A tryptophan in a loop was the most distinctive residue of this site on a class I SAM-dependent methyltransferase from Bacteroidales. The site also offered an exposed beta strand leading into an acidic loop, and the design set against it was a minibinder of 74 residues. All structures and outcomes here were computed predictions, with no affinity measurements behind them.

Target sequence: MDNTLSKAFFANMAKNQPDQKSVKINSFNDYTQYDVDFILKYASQNTSVLDVASGTGLIINKLYDKVKDITAVELFTDFSKFIVEAPNVIVVNQDVAKFDTKKTFDLVTMFGIMQYFNEEESREIYKKYFNFVKKGGTIIVKGQLGVKEDVTVSGFSEELKTNYYSQYRFKEKEIEMIESAGFNNSQLFDIYPKECNRWENTHFYAIVANKP

Starting binder: MKKIILTDKSGKKSMIEYSSSELSFEFGPELSLFIDEMFSAYGDSGSFNADEIEKFVRSFFDDSDDVEVTFEED

Predicted complex (target, then binder):
């Protein structure tokens, strides 16, 4: 199962979502400030950030005035139209897997995206984006991961004529994949309040790793 | 594996099959509102989780006259 199947699903969602929060918040609590606070442990006004799959820009819109600049990669313009228009924010409407640049960044952030790639695709993405991190720079990967094993969701909607795929890979497998791309010093964090981890088999984690 | 079968008023069936580590689904054409609510409920948290599906389905269809919900185990 690969990201190509989920792209059609998200294309339909983007067309049907009329505001910034409908894609990310989903009627529960808004935890975006926890994400921003965590990123700011690794970023400052001198930090150039590459944000991968930025969506509607919930994080970017709270982060942009606290860092040097942001390059936001988001395939769907229906999502990225909500990203703040600021001189230090550049939006690139491109597939994460196809994005390329000669620029390098102090920080690469991948929040809520890697579950939509299978293992082979994810390994390729980590290897590619390793080249976009400056020597001594940082990657932060945040999402739900399997506590003790891979957890897979897949399906088909006849109404939407689309497939869906996501995998919450086992946390230690995701770390191994990041390190196999060349990153080191990986650390795993719980960054949300305990009650946000409502499920026994998956938790929200942030993985922080460095480019030597 | 457990199954949830959703039967619409025309008799068309949709299915959710799940365990602690896997969830798969196939939805027929009559469930667009349910699909919208399912992904809206879980979109911000990053993904759909098998542990929550039974509670969500029970809550969503609790008073429905249009969809019959059947729970099965293999």
């Amino acid at each position: 199962m690969d990201n190509t199947l989920s792209k059609a699903f998200f294309a339909n969602m983007a067309k049907n979502q009329p505001d910034q929060k409908s894609v990310k918040i989903n009627s529960f609590n808004d935890y975006t400030q926890y994400d921003v606070d965590f990123i700011l442990k690794y970023a400052s006004q001198n930090t150039s950030v590459l944000d991968v799959a930025s969506g509607t820009g919930l994080i970017i819109n709270k982060l942009y005035d606290k860092v040097k600049d942001i390059t936001a990669v988001e395939l769907f313009t229906d999502f990225s139209k909500f990203i703040v228009e600021a001189p230090n924010v550049i939006v690139v409407n491109q597939d994460v897997a196809k994005f390329d640049t000669k620029k390098t960044f102090d920080l690469v952030t991948m929040f809520g995206i890697m579950q939509y790639f299978n293992e082979e695709e994810s390994r390729e993405i980590y290897k590619k984006y390793f080249n976009f991190v400056k020597k001594g720079g940082t990657i932060i990967v945040k999402g739900q991961l399997g506590v003790k094993e891979d957890v897979t969701v897949s399906g088909f909607s006849e109404e939407l004529k689309t497939n869906y795929y996501s995998q919450y890979r086992f946390k230690e497998k995701e770390i191994e994949m990041i390190e196999s791309a060349g990153f080191n010093n990986s650390q795993l964090f719980d960054i949300y309040p305990k009650e946000c981890n409502r499920w026994e088999n998956t938790h929200f984690y942030a993985i922080v790793a460095n480019k030597p | 594996m457990k199954k949830i079968i959703l039967t619409d008023k025309s008799g068309k069936k949709s299915m959710i099959e799940y365990s602690s580590s896997e969830l798969s689904f196939e939805f027929g054409p009559e469930l667009s509102l349910f699909i919208d609510e399912m992904f809206s409920a879980y979109g911000d948290s990053g993904s759909f989780n098998a542990d929550e599906i039974e509670k969500f389905v029970r809550s969503f269809f609790d008073d429905s006259d249009d969809v019959e919900v059947t729970f099965e185990e293999d």

In the starting model, binder Ser21 and the third-strand residues Leu23, Phe25 and Phe27 paired backbone to backbone with the target between Thr152 and Glu158. From the binder's first helix, Phe39 rested against target Phe9 and Tyr164. Binder Tyr42, Asn49 and Glu52 gathered around the target's tryptophan, Trp199. This design was the initial running best, and each mutant was built on the running best and compared with it.

The first mutant, Phe39 to Asp with Ala41 to Gln, ranked worse. Both positions lay in the first helix, where Ala41 had only grazed target Ser27 and Phe28. The mutant could not be placed reliably on the target. A carboxylate may have been costly beside target Phe9 and Tyr164, though the two mutations were not separated.

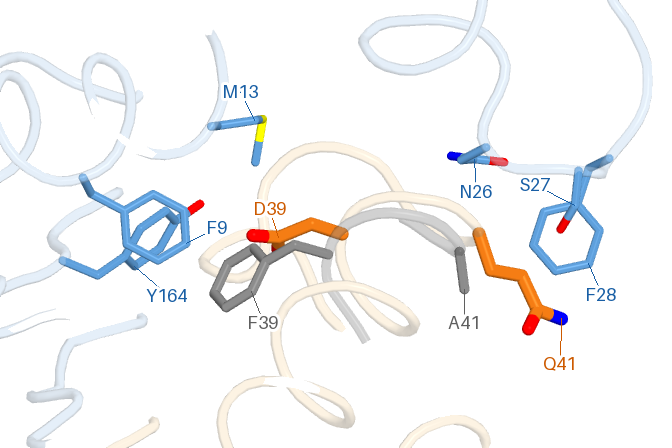
Phe39 to Asp and Ala41 to Gln are laid onto the earlier pose, with old side chains gray, new ones orange and target residues, including Phe9, Phe28 and Tyr164, blue. Each close-up shows one of several predicted models, with close polar atoms joined by dashes; the text goes by what most predictions agree on, which may be fewer bonds.

Ser32 to Thr with Ile35 to Leu left the ranking about the same. In the first helix, Thr32 kept serine's contact with target Glu159 and added a hydrogen bond to it, while Leu35, like isoleucine, only brushed target Ser157. Binder Ser47 also gained a hydrogen bond to target Thr202, so extra bonds did not guarantee a predicted gain. Neither mutation was kept.

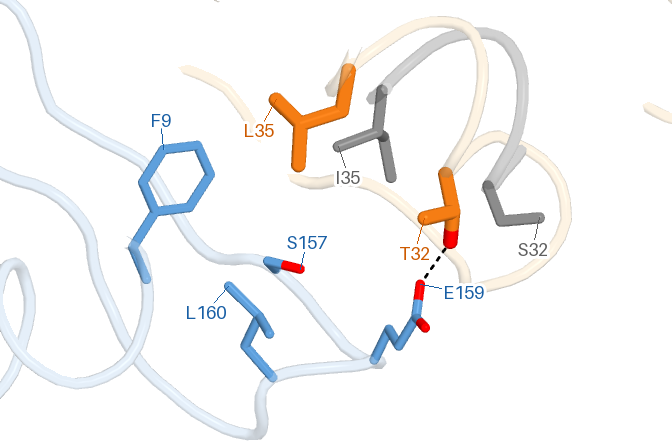
Ser32 to Thr and Ile35 to Leu are shown with target Ser157, Glu159 and Leu160.

Combining Ser24 to Gln with Asn49 to Tyr gave a predicted loss. Ser24, on the third strand, had lightly touched target Ser154, and the loop residue Asn49 had leaned on target Trp199. No dependable pose emerged. Tyrosine may have crowded the tryptophan, but the glutamine could also have been responsible.

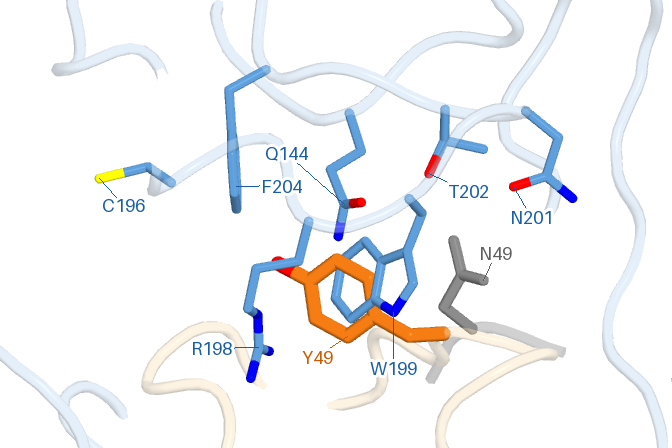
Asn49 to Tyr is overlaid on the earlier pose near target Arg198, Trp199 and Asn201.

Two loop mutations, Gly28 to Ala and Ser45 to Leu, made little difference to the ranking. Ala28 found no lasting partner, and position 45 traded a backbone hydrogen bond to target Gln144 for packing against target Val153. As the binder shifted, its Phe48 lost contact with that same valine and its Asp44 reached target Tyr168. Gains and losses perhaps cancelled, and the starting design stayed.

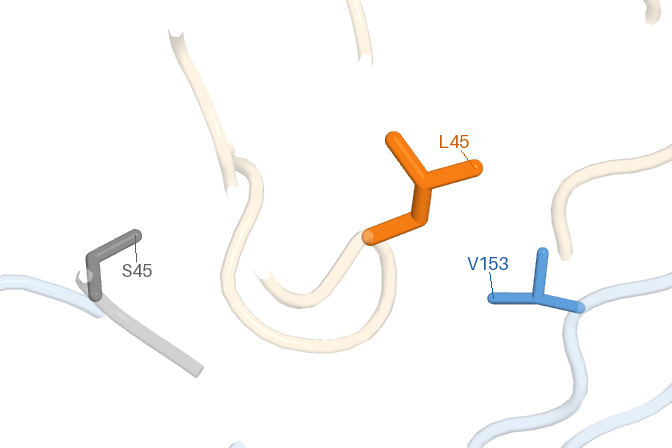
Ser45 to Leu appears beside target Val153, with the old binder laid onto the new pose.

With Ser24 to Thr and Glu30 to Gly, the modelled interaction got stronger. Thr24 still only skimmed target Ser154. Glu30 had made no consistent contact from its loop, whereas the backbones of Gly30 and its neighbour Leu31 now hydrogen-bonded to target Glu159. Binder Ser47 also engaged target Thr202. Glycine plausibly let the loop turn toward the acidic target while removing a repelling charge, although its share was not isolated. Both mutations entered the running best.

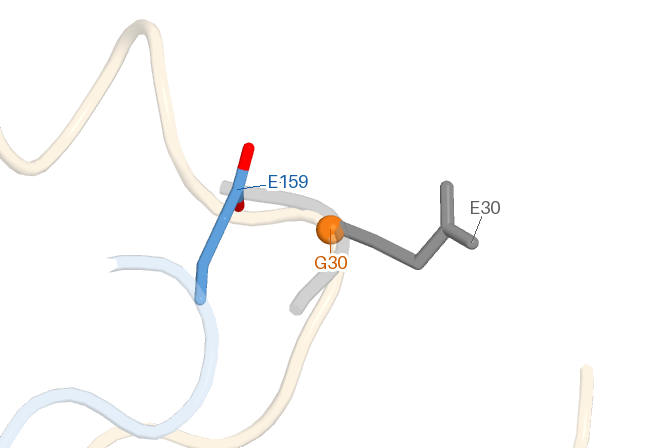
Glu30 to Gly is shown with target Glu159.

Phe39 to Met, on its own, ranked about level and was not adopted. Methionine kept the packing against target Tyr164 but gave up Phe9, while binder Ile35 settled against target Ser157 and Tyr164. An aromatic ring therefore seemed dispensable at this helix position.

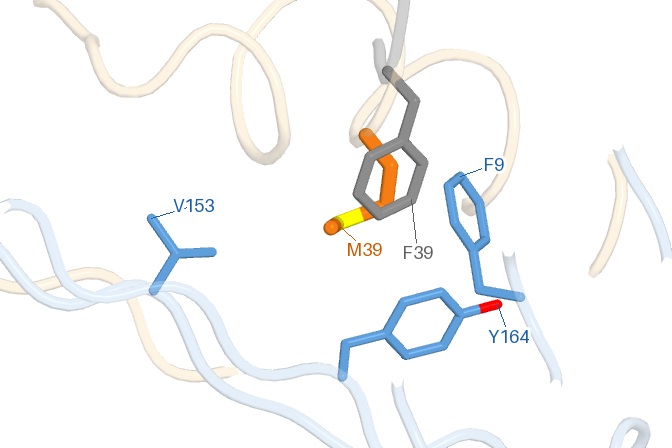
Phe39 to Met is shown among target Phe9, Val153 and Tyr164.

The mutant carrying Glu22 to Asp and Glu52 to Gln ranked far lower. Glu22, on the third strand, had made only glancing contact with target Thr152, and Glu52, in the second helix, had lain against target Trp199. The new complex was too uncertain to read. Aspartate generally suits strands less well than glutamate, but the contacts did not explain so large an effect from such conservative changes.

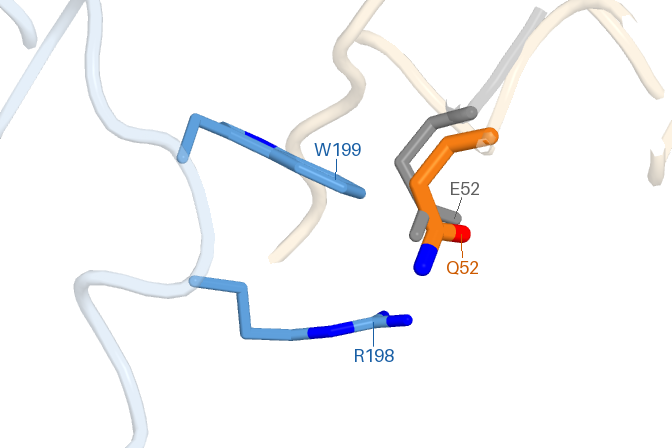
Glu52 to Gln is placed on the earlier pose beside target Arg198 and Trp199.

Phe39 to Tyr with Ala41 to Val brought no clear predicted change. Tyr39 retained the phenylalanine's partners, added target Val153, and hydrogen-bonded to target Ser166 and the Tyr165 backbone. Val41 had no stable contact, and binder Tyr42 came away from target Trp199. The richer network at one position may have been offset elsewhere, and the pair was dropped.

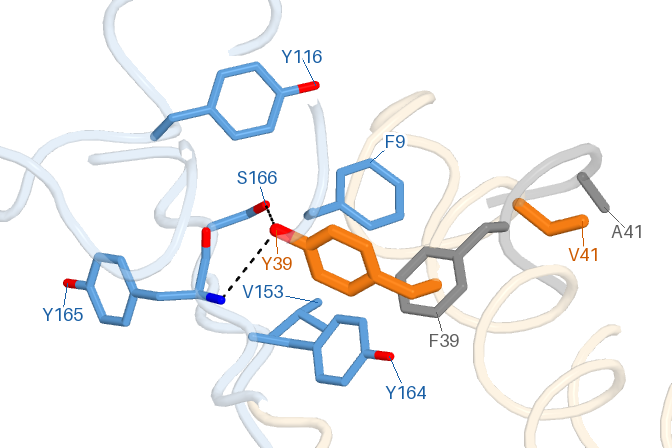
Phe39 to Tyr and Ala41 to Val are drawn with target Phe9, Val153, Tyr164, Tyr165 and Ser166.

Glu26 to Arg together with Gly46 to Asp produced a large predicted loss. The strand residue Glu26 had scarcely met target Phe156, but the loop backbone at Gly46 had hydrogen-bonded to target Gln144 and Tyr168. No trustworthy pose remained. Glycine allows close approaches that a charged side chain can obstruct, which made Asp46 a reasonable, unproven suspect.

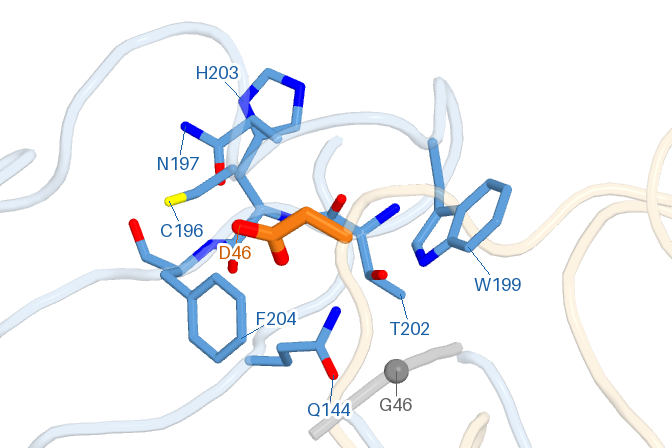
Gly46 to Asp is superimposed on the earlier pose near target Gln144, Trp199 and Thr202.

The single mutation Phe27 to Tyr ranked worse. This strand position kept its backbone pairing with target Phe156 and Glu158. Farther off, binder Phe39 gained target Val153, but binder Tyr42 lost its packing on target Trp199, as did binder Ser47 on target Tyr168 and Thr202. The added hydroxyl seemed to act indirectly, perhaps by altering how the binder's fold sat on the site.

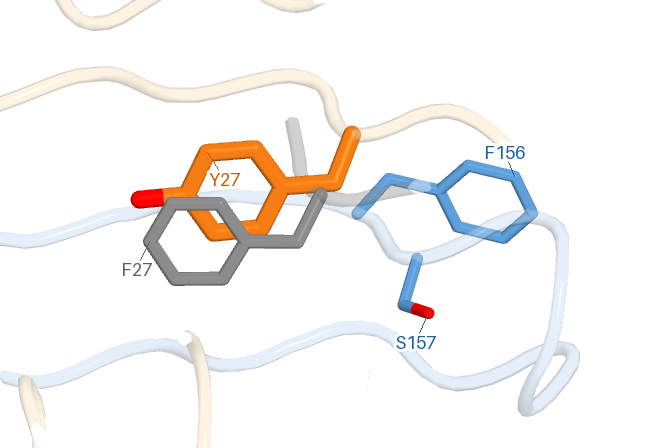
Phe27 to Tyr is shown next to target Phe156 and Ser157.

Leu23 to Gln with Ala41 to Pro was expected to hurt badly. Leu23 had paired with the backbone of target Thr152 and Ser154 and packed against Val153, while Ala41 had hardly reached target Ile25. The mutant found no convincing placement. Either change offered a likely cause, since glutamine put a polar group at a hydrophobic contact and proline tends to break helices.

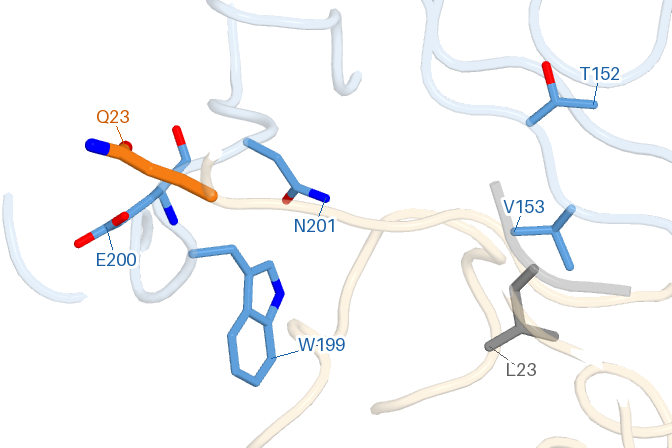
Leu23 to Gln is laid onto the earlier pose near target Thr152, Val153 and Trp199.

Ile35 to Phe and Phe39 to Gln together ranked higher. Where isoleucine had merely brushed the target, Phe35 lay across its Gly155, Phe156, Ser157 and Leu160. Gln39 held on to target Tyr164. Binder Thr24 and Gly46 gained hydrogen bonds to target Ser154 and Thr202, respectively, although binder Phe25 and Tyr42 lost some packing. A strand glycine leaves room above the backbone, and the new ring probably used that space. The two helix mutations were carried forward, with the credit undivided.

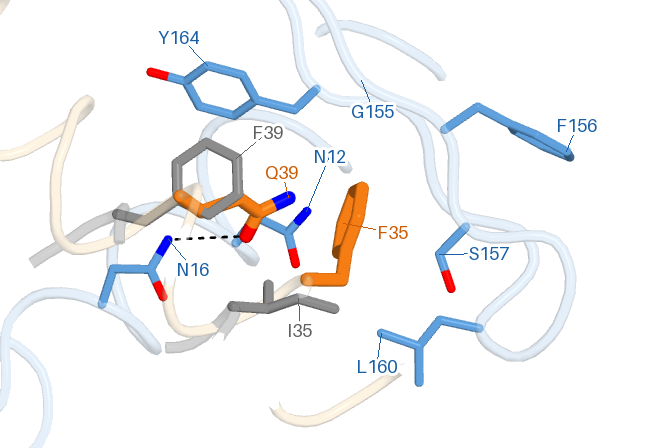
Ile35 to Phe and Phe39 to Gln are shown with target Gly155, Phe156, Ser157, Leu160 and Tyr164.

After Ser21 to Asp and Tyr42 to Phe, the modelled interaction got much weaker. Asp21 preserved the loop's backbone pairing with target Thr152 but brought a negative charge up against target Glu149, where serine had been neutral. Phe42 packed on target Trp199, whereas the tyrosine had only grazed target Tyr168. The binder shifted, its Phe35 leaving target Gly155 and Phe156 and its Thr24 losing the hydrogen bond to target Ser154. Charge repulsion was a plausible trigger.

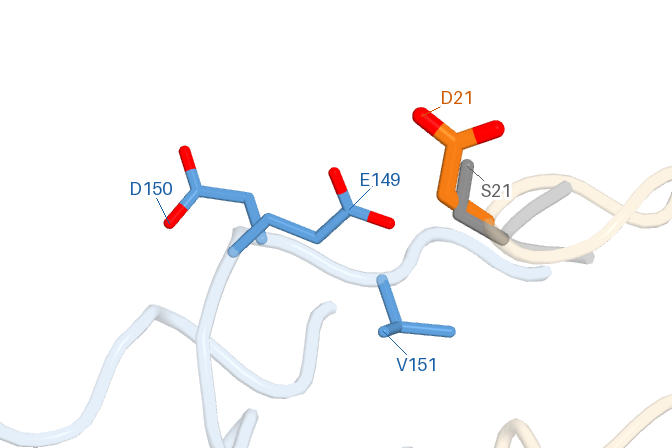
Ser21 to Asp is shown beside target Glu149, Asp150 and Val151.

Tyr42 to Phe alone ranked far better and became the running best. The contacts did not account for this: the helix residue exchanged a faint touch on target Tyr168 for one on Val153, and binder Ser47 lost its hydrogen bond to target Thr202. The comparison did, however, identify Asp21 as the harmful change in the previous mutant. One mutation in a pair could thus hide a large predicted benefit from the other.

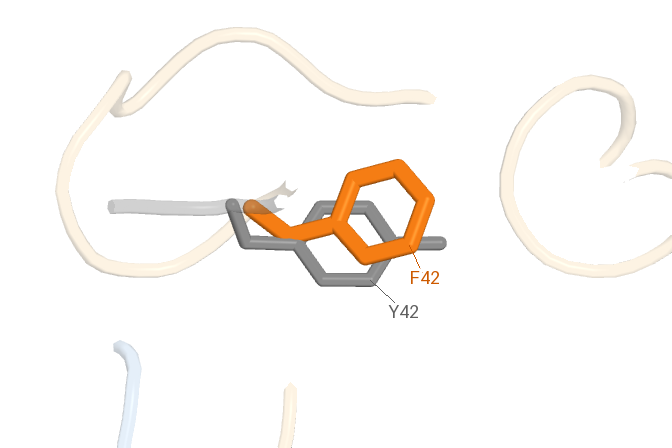
Tyr42 to Phe is shown with no target residue near enough to be drawn.

Pro29 to Glu with Phe48 to Thr gave a predicted gain. Phe48 had packed against target Val151 and Val153 and bonded through its backbone to target Asn201. The smaller, polar Thr48 kept Val151 and a hydrogen bond to Asn201, while the nearby backbone of binder Ser45 gained a bond to target Trp199. In the other loop, Glu29 packed on target Glu159, where proline had met Glu158, and sat close to both like charges. A better fit around position 48 may have outweighed that repulsion. Both mutations were kept, though neither was tested alone.

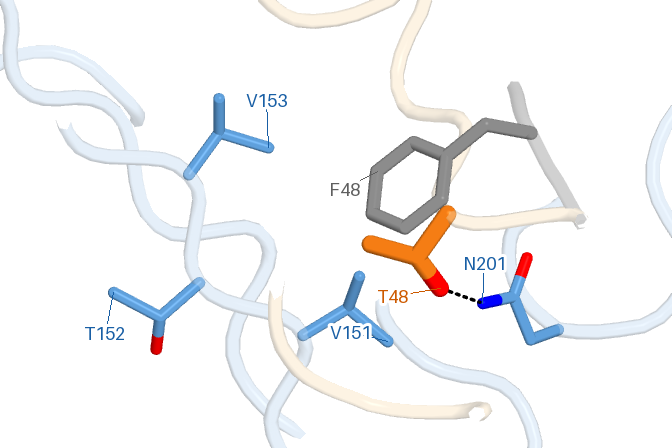
Phe48 to Thr is drawn with target Val151, Val153 and Asn201.

Glu26 to Ala plus Ser47 to His ranked lower. Locally little changed, as Ala26 still skimmed target Phe156 and His47 rested on target Trp199 as serine had. However, binder Asn49 and Glu52 both lost that tryptophan, and binder Asp44 lost its hydrogen bond to target Tyr116. The bulkier histidine may have displaced its neighbours, though a contribution from alanine could not be excluded.

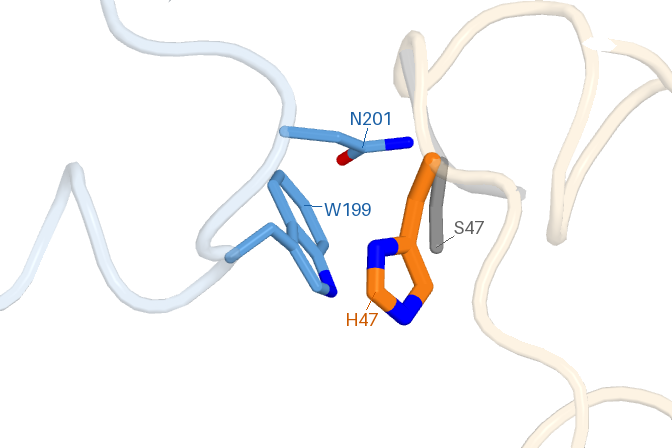
Ser47 to His is shown beside target Trp199 and Asn201.

Changing Ser20 to Leu and Ser32 to Val made the modelled interaction far weaker. The loop backbone at Ser20 had bonded to target Asn201. Ser32 had touched target Leu160 and held target Glu159 through both backbone and side chain. The mutant's position could not be established. Valine lacks the hydroxyl shared by serine and the earlier, tolerated threonine, which suggested one cause without clearing Leu20.

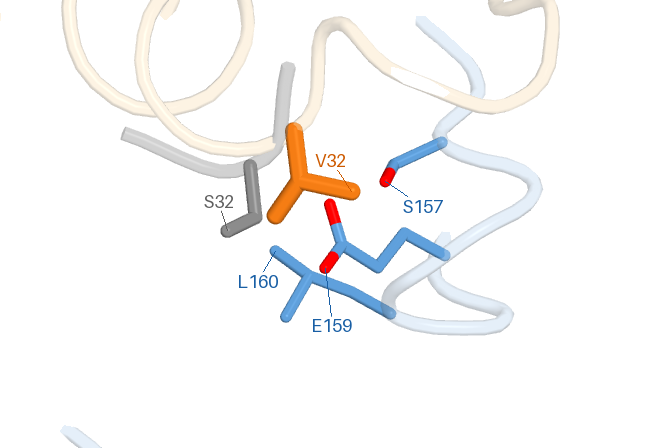
Ser32 to Val is overlaid on the earlier pose near target Ser157, Glu159 and Leu160.

Thr24 to Gln with Ser45 to Tyr was expected to hurt. Gln24 lost threonine's hydrogen bond to target Ser154, while Tyr45 retained the loop's backbone bonds to target Gln144 and Trp199. Both mutants containing Gln24 ranked worse, hinting that a short hydroxyl side chain suited this strand position, but each also carried another mutation.

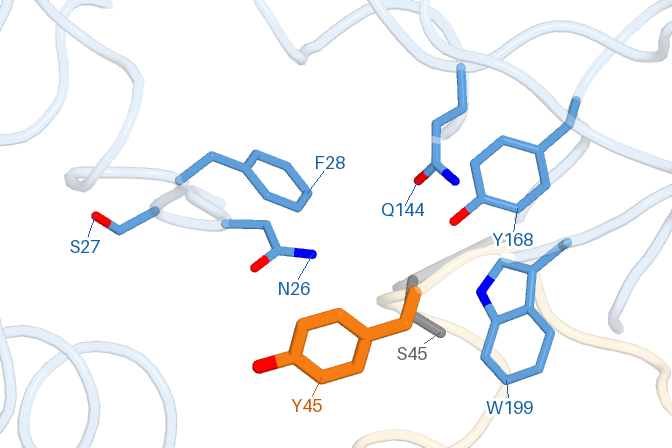
Ser45 to Tyr is shown with target Phe28, Gln144, Tyr168 and Trp199.

The best design overall combined Ser24 to Thr, Pro29 to Glu, Glu30 to Gly, Ile35 to Phe, Phe39 to Gln, Tyr42 to Phe and Phe48 to Thr. It ranked far better than the start, and its interface was predicted with confidence.

Final binder: MKKIILTDKSGKKSMIEYSSSELTFEFGEGLSLFFDEMQSAFGDSGSTNADEIEKFVRSFFDDSDDVEVTFEED

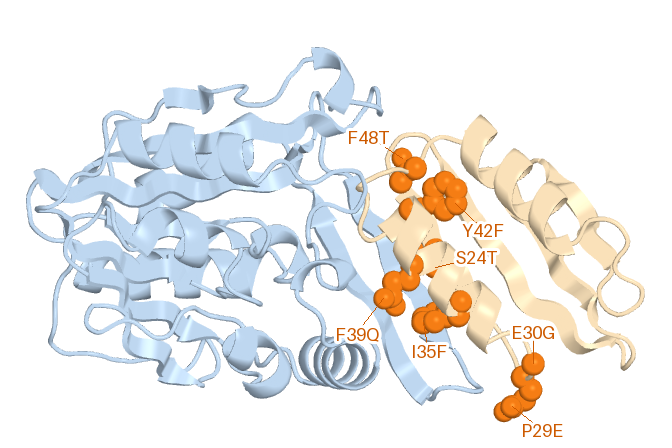
The whole final complex is shown with the target pale blue, the binder pale orange and the side chains that differ from the start as orange spheres.

Against this target, the predictions favored a binder that paired its backbone at positions 21, 23, 25 and 27 with target Thr152 through Glu158, with hydrophobic Leu23 on target Val153 and a short hydroxyl side chain at 24 for target Ser154. The target's Glu159 was held by binder Gly30, Leu31 and Ser32, and its Glu158 formed a salt bridge with binder Lys12. In the first helix, the preferred design had an aromatic ring at 35 over target Gly155, while 39 accepted several uncharged residues against target Tyr164. Phenylalanine in place of tyrosine at 42 was the clearest single predicted gain, though an unexplained one. Glycines and small polar residues from 43 to 48 supplied hydrogen bonds, many through the backbone, to target residues including Gln144, Tyr168 and Thr202, while binder Ser47, Asn49 and Glu52 rested against target Trp199.

The predictions argued most directly against aspartate at binder position 21, beside target Glu149, and tyrosine at 27. With less certainty, because the mutations came in pairs, they also disfavored a polar residue at 23, glutamine at 24, loss of the hydroxyl at 32, aspartate at 39 or 46, proline in the first helix, and larger rings at 47 or 49 beside the target's tryptophan.